# Remodelling a nanobody against a GntR family regulator

An arginine at the end of a helix marked this site, hydrogen bonding to the backbone of the nanobody's CDR3 loop. It belonged to the target, a DNA-binding GntR family transcriptional regulator from Pseudonocardiaceae. Every structure and binding outcome here was computed, and none was measured.

Target sequence: MSGPAPRKYNPDNKTGYEYELLAEHLAGLIASGEWTPGRRMPGERSLAEEYGVALDTVRKATRILRERGLVQTLKSKGTFIAHPD

Starting nanobody: QVQLVESGGGSVQAGGSLRLSCAASGSISNFLAMAWFRQAPGKGREGVAVIFGGTRYADAVKGRFTISQDNAKNTLYLQMNSLKPEDTAMYYCAAVSLKSTVIFKFTEESFEYWGQGTQVTVSS

Predicted complex (target, then binder):
Amino acid sequence: MSGPAPRKYNPDNKTGYEYELLAEHLAGLIASGEWTPGRRMPGERSLAEEYGVALDTVRKATRILRERGLVQTLKSKGTFIAHPD
Amino acid sequence: QVQLVESGGGSVQAGGSLRLSCAASGSISNFLAMAWFRQAPGKGREGVAVIFGGTRYADAVKGRFTISQDNAKNTLYLQMNSLKPEDTAMYYCAAVSLKSTVIFKFTEESFEYWGQGTQVTVSS
Repeated sequence: MSGPAPRKYNPDNKTGYEYELLAEHLAGLIASGEWTPGRRMPGERSLAEEYGVALDTVRKATRILRERGLVQTLKSKGTFIAHPD
Repeated sequence: QVQLVESGGGSVQAGGSLRLSCAASGSISNFLAMAWFRQAPGKGREGVAVIFGGTRYADAVKGRFTISQDNAKNTLYLQMNSLKPEDTAMYYCAAVSLKSTVIFKFTEESFEYWGQGTQVTVSS
């Protein structure tokens, strides 16, 4: 058994587009503190492999997080968890 | 629909303590953030403390107030120590959904759900 129960990605029990469900899940990791402000988000291919989704699904989910101000993409450096004001 | 109900307000002398509670009607693990705001007479609603990944506090309450939550009880708390007359206000619990499309900042505009408030009065 792992330590504290991490959020699990369970799309089969929910309605919505796959990228929206993934975005909701990733937002949950940020909200719980599992993904801390200032940390680098895992790469797109790593996320696609981990969650069993297409690369485009990861990109769409990441765009949602960015548009909500939850992550910030720095050119040539990657995508990072944003600090709240 | 999400309902938030605050309790624990009251009157205390300066230097005293109070603990506020906010019971949510659903699972608080479905929120992006939960926070306490307050509003003194004639002033706008201002942020006091927020849980979003970690905890953050307004400068005026840092070191005196502690925000926490109990996911099993779906309850948010605010422990208020060393209370001052300037802490007198109506205190509100607020939350925003993981599904929200609002750009999140610790401001009133980012929060979707609000309780009715509980009054805290601190006398000299």

Numbering runs sequentially along each chain, without an antibody scheme, making that arginine Arg68. Nearby, target Ala27, Gly28, Ile30, Ala31 and Leu70 offered a largely nonpolar surface. Each trial altered the template, meaning the best design so far.

## Trial 1

Leu32→Phe with Ile103→Glu was predicted to be strongly unfavorable for binding. In CDR1, Leu32 had rested against target Leu70, while Ile103 in CDR3 had grazed target Glu67 and Arg68. No reliable pose emerged, so crowding by the ring and repulsion between the glutamates remained only possibilities.

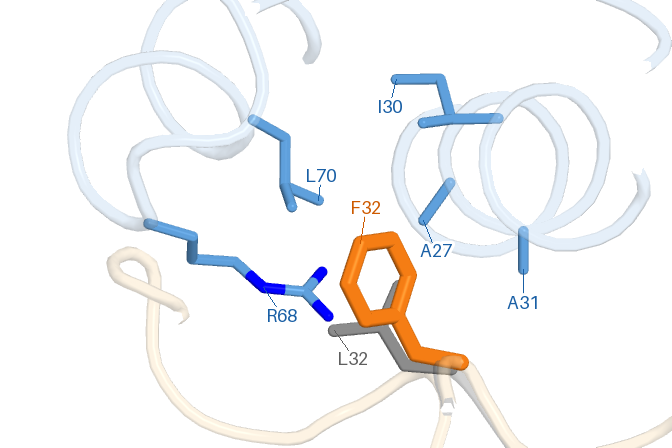
Leu32→Phe overlaid on the template's pose, with the old side chain gray, the new one orange and target residues, including Ala27 and Leu70, blue. In every panel, a dashed line is a polar contact in that particular model; the text follows the consensus of the predictions, so the two can differ.

## Trial 2

When Leu32→Phe and Gly53→Met were modelled, the complex was greatly destabilized. Gly53 in CDR2 had shared a main-chain hydrogen bond with target Ala31. The variant could not be placed with confidence; added bulk there or against target Leu70 may have kept the surfaces apart.

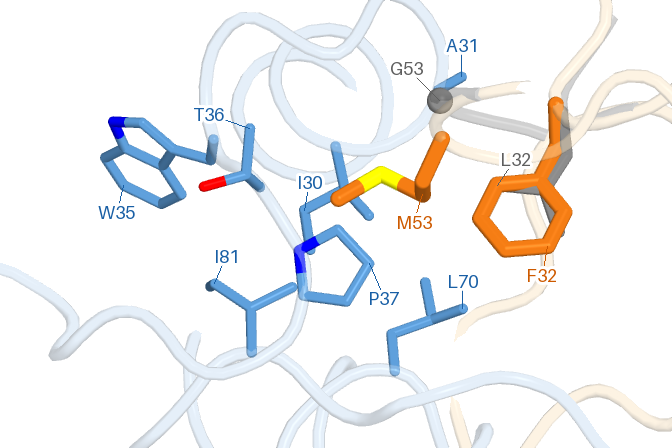
Gly53→Met and Leu32→Phe overlaid on the template's pose, near target Ile30, Ala31 and Leu70.

## Trial 3

Predicted affinity for Lys105→Pro was severely compromised. This CDR3 lysine had only brushed target Asp85, so its contacts did not explain why the pose became uncertain. Proline restricts the backbone and removes an amide hydrogen, which may have distorted the loop where neighboring Phe104 bonded to target Arg68.

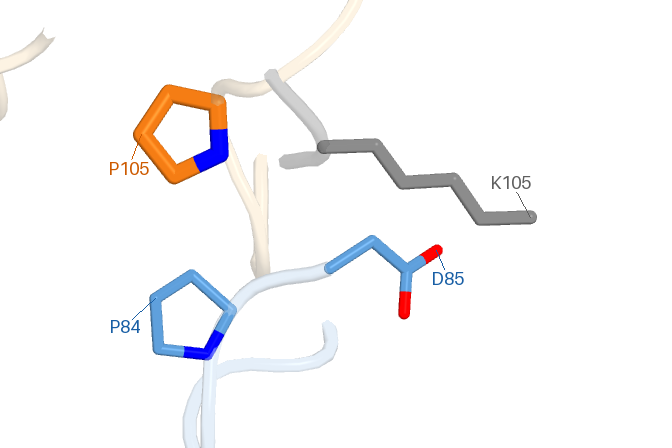
Lys105→Pro overlaid on the template's pose, beside target Pro84 and Asp85.

## Trial 4

Following Gly53→Leu and Val102→Gly, predicted binding was sharply reduced. Val102 in CDR3 had made only glancing contact with target Arg68, and the variant found no dependable pose. Leucine may have crowded the backbone bond to target Ala31, or glycine may have loosened CDR3.

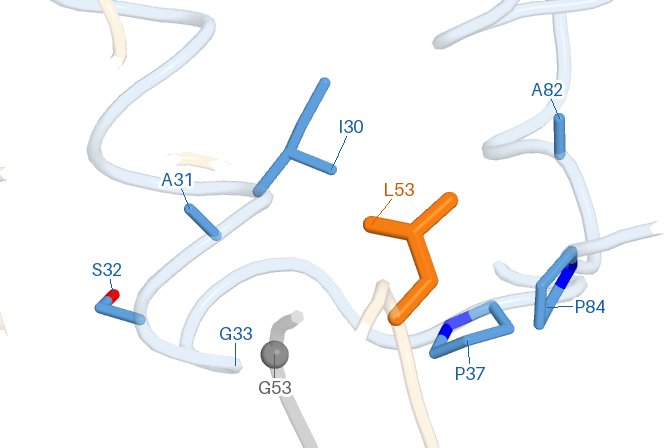
Gly53→Leu with target Ile30, Ala31, Pro37 and Pro84.

## Trial 5

Gly53→Leu with Val102→Pro was computed to be highly unfavorable for binding. Again the placement was unreliable. Both a flexible and a rigid residue near target Arg68 had now failed alongside Leu53, casting suspicion on the leucine beside target Ala31 without isolating it.

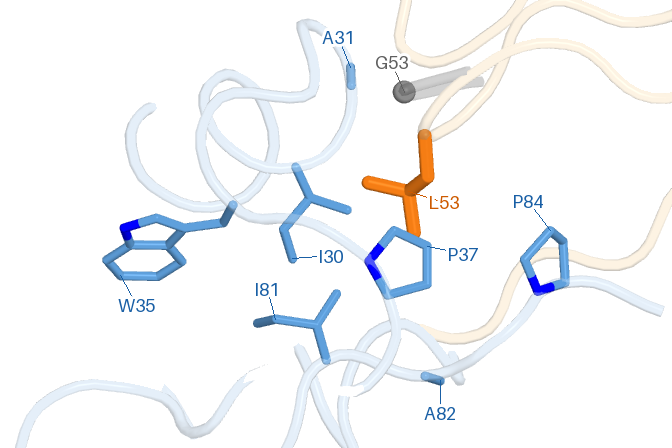
Gly53→Leu overlaid on the template's pose, near target Ala31, Trp35 and Pro37.

## Trial 6

When Ser29→Arg and Arg56→Leu were modelled, the complex was severely destabilized. Ser29 in CDR1 had bonded through its backbone to target Arg7. Arg56 in CDR2 had lain against target Pro84 and Asp85, hydrogen bonding to their backbone. No trustworthy pose remained, perhaps because a leucine side chain cannot make those bonds, or because the new arginine repelled target Arg7.

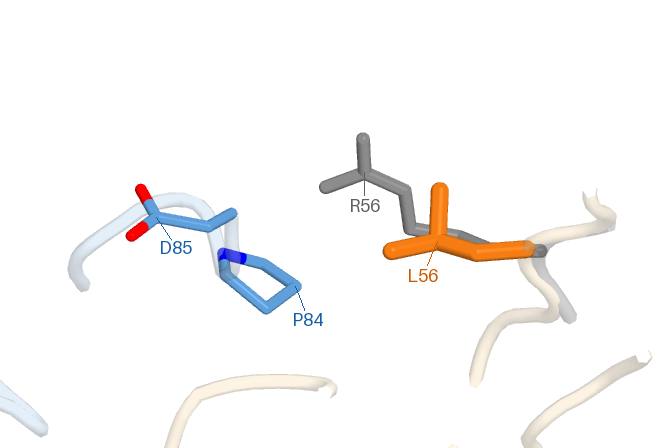
Arg56→Leu overlaid on the template's pose, beside target Pro84 and Asp85.

## Trial 7

Computed affinity for Arg56→Lys with Leu98→Asp was badly compromised. Leu98 in CDR3 had covered target Ala27 and Gly28 while its backbone bonded to target Arg68. The new contacts were uncertain, but burying a carboxylate on that nonpolar helix face would be costly. Lysine kept the charge near target Asp85, though without arginine's hydrogen-bonding geometry.

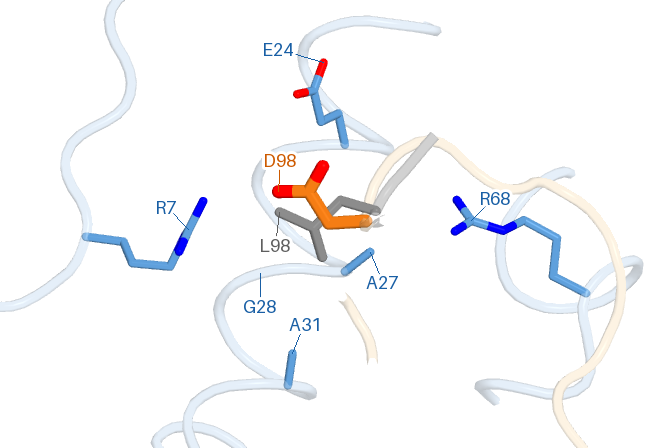
Leu98→Asp overlaid on the template's pose, near target Glu24, Ala27, Gly28 and Arg68.

## Trial 8

Following Leu32→Ile and Ser100→Thr, predicted binding was greatly reduced. Leu32 had met target Leu70, and the backbone of Ser100 in CDR3 had bonded to target Arg68. Both substitutions add a branch next to the main chain, which may explain why such modest changes left no convincing pose.

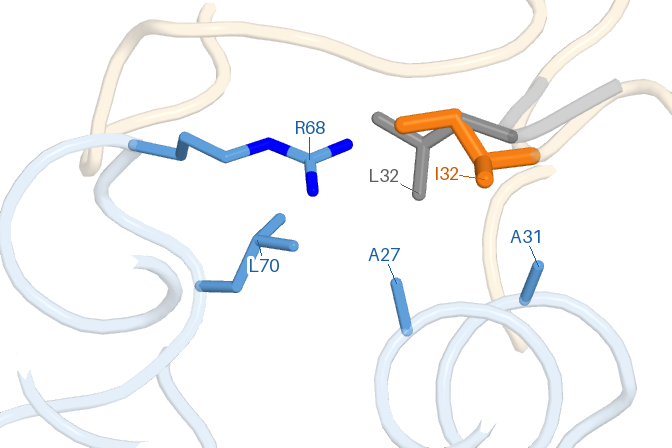
Leu32→Ile overlaid on the template's pose, near target Ala27, Ala31 and Leu70.

## Trial 9

Lys99→Arg with Ile103→Thr was predicted to be favorable for binding. Lys99 in CDR3 had simply leaned on target Glu24. Arginine kept that contact, formed salt bridges with target Glu20 and Glu24, and hydrogen bonded to the backbone of target Thr15, its broad guanidinium group suiting this acidic patch.

Thr103 replaced a marginal contact with packing against target Arg68 and a hydrogen bond to the backbone of target Glu67. Either substitution could have supplied the gain, and both entered the template.

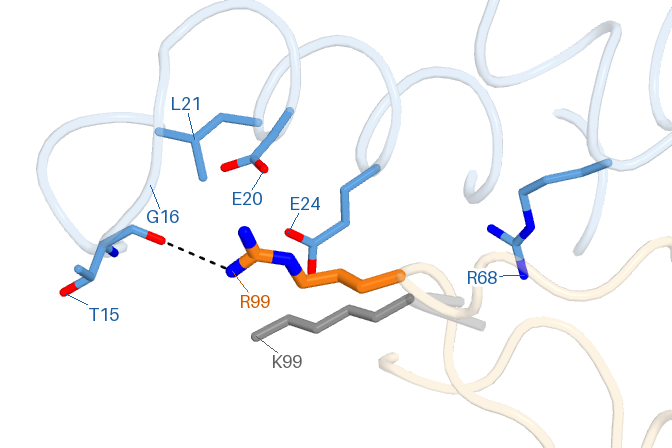
Lys99→Arg with target Thr15, Glu20 and Glu24.

## Trial 10

When Gly53→Ser and Thr103→Tyr were modelled, the complex was stabilized. Ser53 preserved the main-chain bond to target Ala31, suggesting room for a small side chain. Tyr103 gave up the bond to target Glu67 but spread across target Arg68 and Gly69, where a flat ring could exploit glycine's lack of a side chain. Both were carried forward, their contributions unresolved.

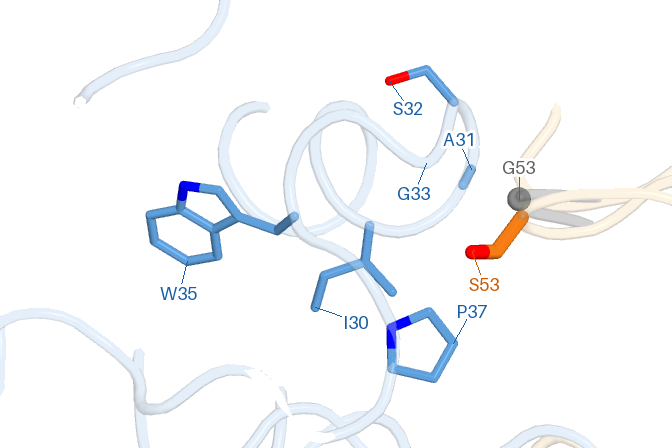
Gly53→Ser with target Ile30, Ala31, Gly33 and Pro37.

## Trial 11

Expected affinity for Leu32→Gln with Leu98→Val was heavily compromised. In the template, Leu32 touched target Ala27 and Leu70, and Leu98 spanned target Glu24, Ala27 and Gly28. The variant had no secure pose. Glutamine was plausibly too polar for this surface, or valine too short to reach across it.

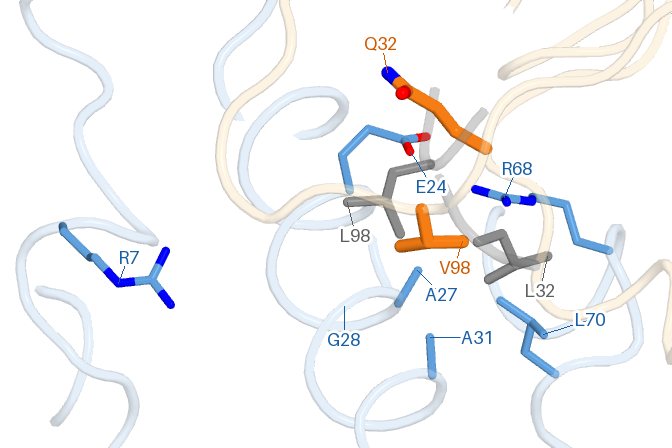
Leu98→Val and Leu32→Gln with target Glu24, Ala27, Gly28 and Leu70.

## Trial 12

Following Phe31→Asn and Leu98→Asn, computed binding fell steeply. Phe31 in CDR1 had scarcely reached target Ala31, whereas Leu98 had sat against the target helix. With no reliable pose to inspect, losing the leucine's nonpolar packing seemed the likelier cause, although the phenylalanine might have supported its own loop.

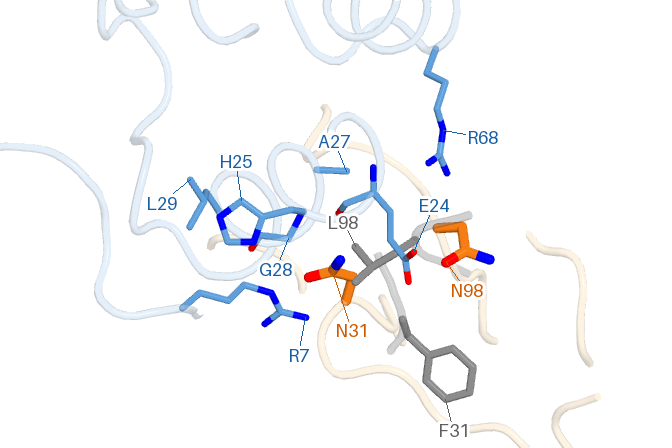
Leu98→Asn and Phe31→Asn overlaid on the template's pose, near target Glu24, Ala27 and Gly28.

## Trial 13

Leu32→Tyr with Tyr103→Gly was predicted to be very unfavorable for binding. The pair put a large ring where leucine had fitted against target Ala27 and Leu70, and removed the ring covering target Arg68 and Gly69. Either crowding or lost packing could have left the placement uncertain.

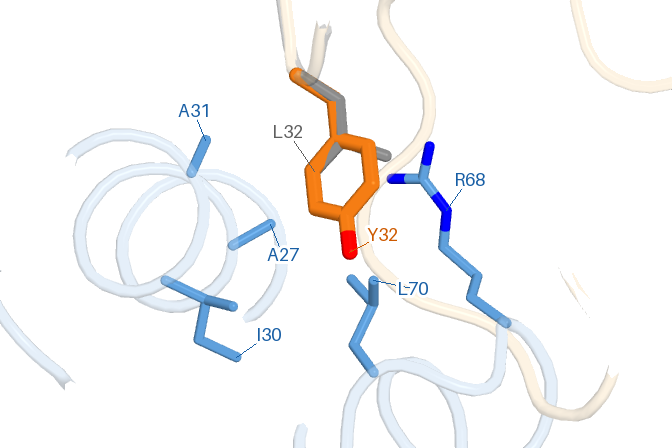
Leu32→Tyr overlaid on the template's pose, near target Ala27, Ile30 and Leu70.

## Trial 14

When Arg56→Glu was modelled alone, the complex was strongly destabilized. Arginine had rested on target Asp85 and hydrogen bonded to its backbone, and glutamate yielded no credible pose. It probably both forfeited that bond and repelled the acidic end of the target chain.

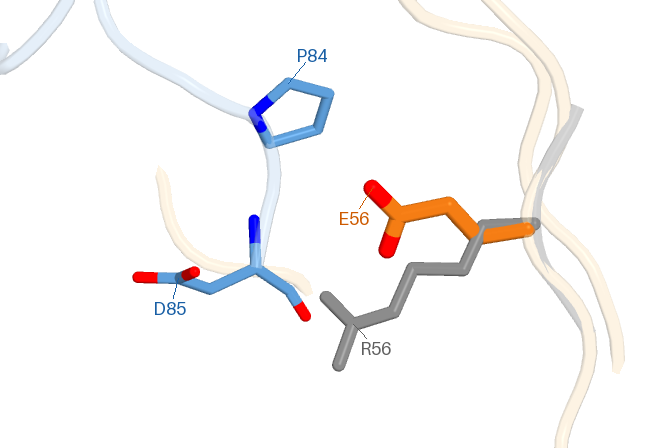
Arg56→Glu overlaid on the template's pose, beside target Pro84 and Asp85.

## Trial 15

Predicted affinity for Phe104→Trp was improved. This CDR3 position kept its main-chain hydrogen bond with target Arg68, and tryptophan added packing against target Leu70. The larger indole apparently reached nonpolar surface that phenylalanine had left unused. Made alone, the substitution could be credited with the gain, and it joined the template.

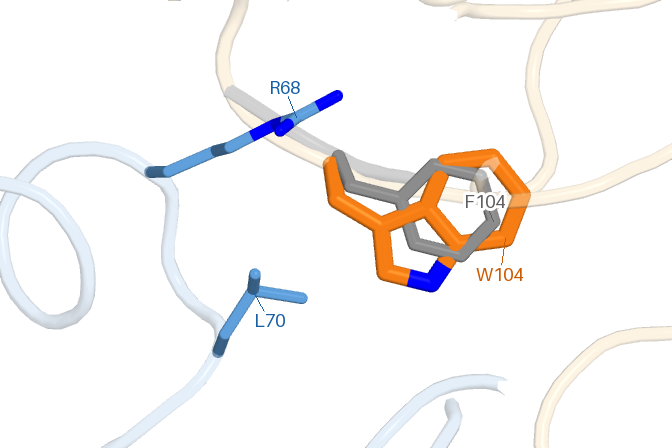
Phe104→Trp with target Arg68 and Leu70.

## Trial 16

Following Ser100→Tyr and Tyr103→Ser, modelled binding was much reduced. Tyr100 retained the backbone bond to target Arg68, but Ser103 only skimmed target Glu67, Arg68 and Gly69. Elsewhere, binder Leu32 lost contact with target Ala27, and binder Ser97 lost its backbone bond to target Arg68, suggesting that the pair had shifted how the loops sat.

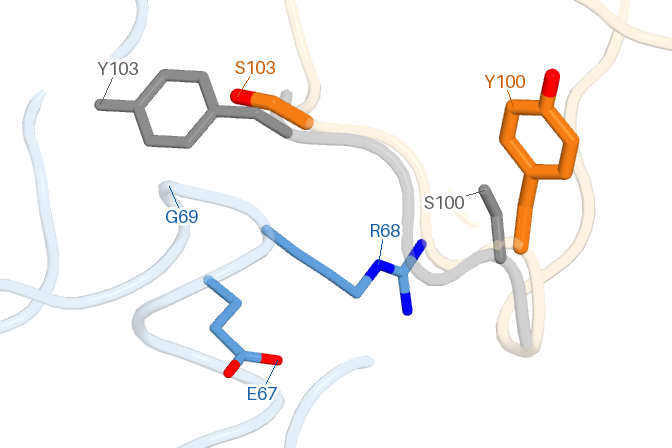
Tyr103→Ser and Ser100→Tyr with target Glu67, Arg68 and Gly69.

## Trial 17

Computed affinity for Ser100→Arg with Tyr103→Leu was severely compromised. Both original residues had engaged target Arg68, and the variant could not be positioned reliably. A bulky cation may have been unwelcome beside that arginine, or leucine a poor replacement for the flat ring.

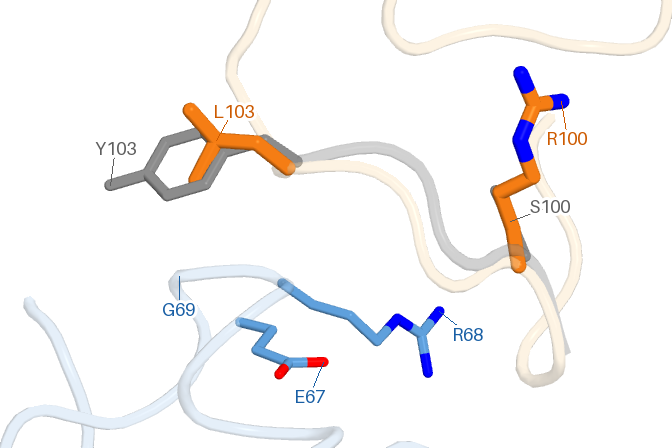
Tyr103→Leu and Ser100→Arg overlaid on the template's pose, near target Glu67, Arg68 and Gly69.

## The final design and what the target wants

The best design came from trial 15 and was predicted to bind far better than the starting nanobody. Its net substitutions were Gly53→Ser, Lys99→Arg, Ile103→Tyr and Phe104→Trp, and its interface was modelled with confidence.

Final sequence: QVQLVESGGGSVQAGGSLRLSCAASGSISNFLAMAWFRQAPGKGREGVAVIFSGTRYADAVKGRFTISQDNAKNTLYLQMNSLKPEDTAMYYCAAVSLRSTVYWKFTEESFEYWGQGTQVTVSS

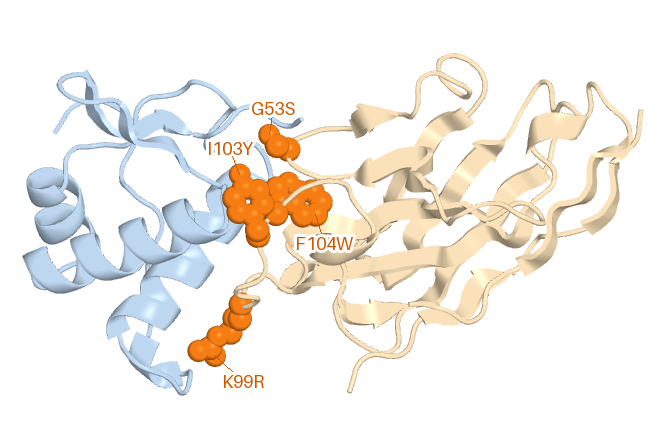
The final complex, with the target pale blue, the binder pale orange and side chains that differ from the start as orange spheres.

The predictions favored a binder that held target Arg68 through the backbone of Ser97, Leu98, Ser100 and Trp104. Aromatic side chains suited the surroundings, with Tyr103 over target Arg68 and Gly69 and Trp104 against target Leu70. Nonpolar packing carried the adjoining surface: Leu32 met target Ala27, Ala31 and Leu70, Phe52 met target Ile30, Ala31 and Leu70, and Leu98 met target Glu24, Ala27 and Gly28.

They also favored a small residue at binder position 53, bonded through its main chain to target Ala31, and arginines facing the acidic edges. In the final model, Arg99 kept its bonds to target Glu24 and Thr15, while Arg56 showed only packing against target Pro84, leaving its exact role less certain.

The clearest things to avoid in the binder were glutamate at 56 and proline at 105, each tested alone. On the weaker evidence of paired substitutions, the predictions also disfavored replacing Leu32 or Leu98, going larger than serine at 53 or 100, and removing the ring at 103.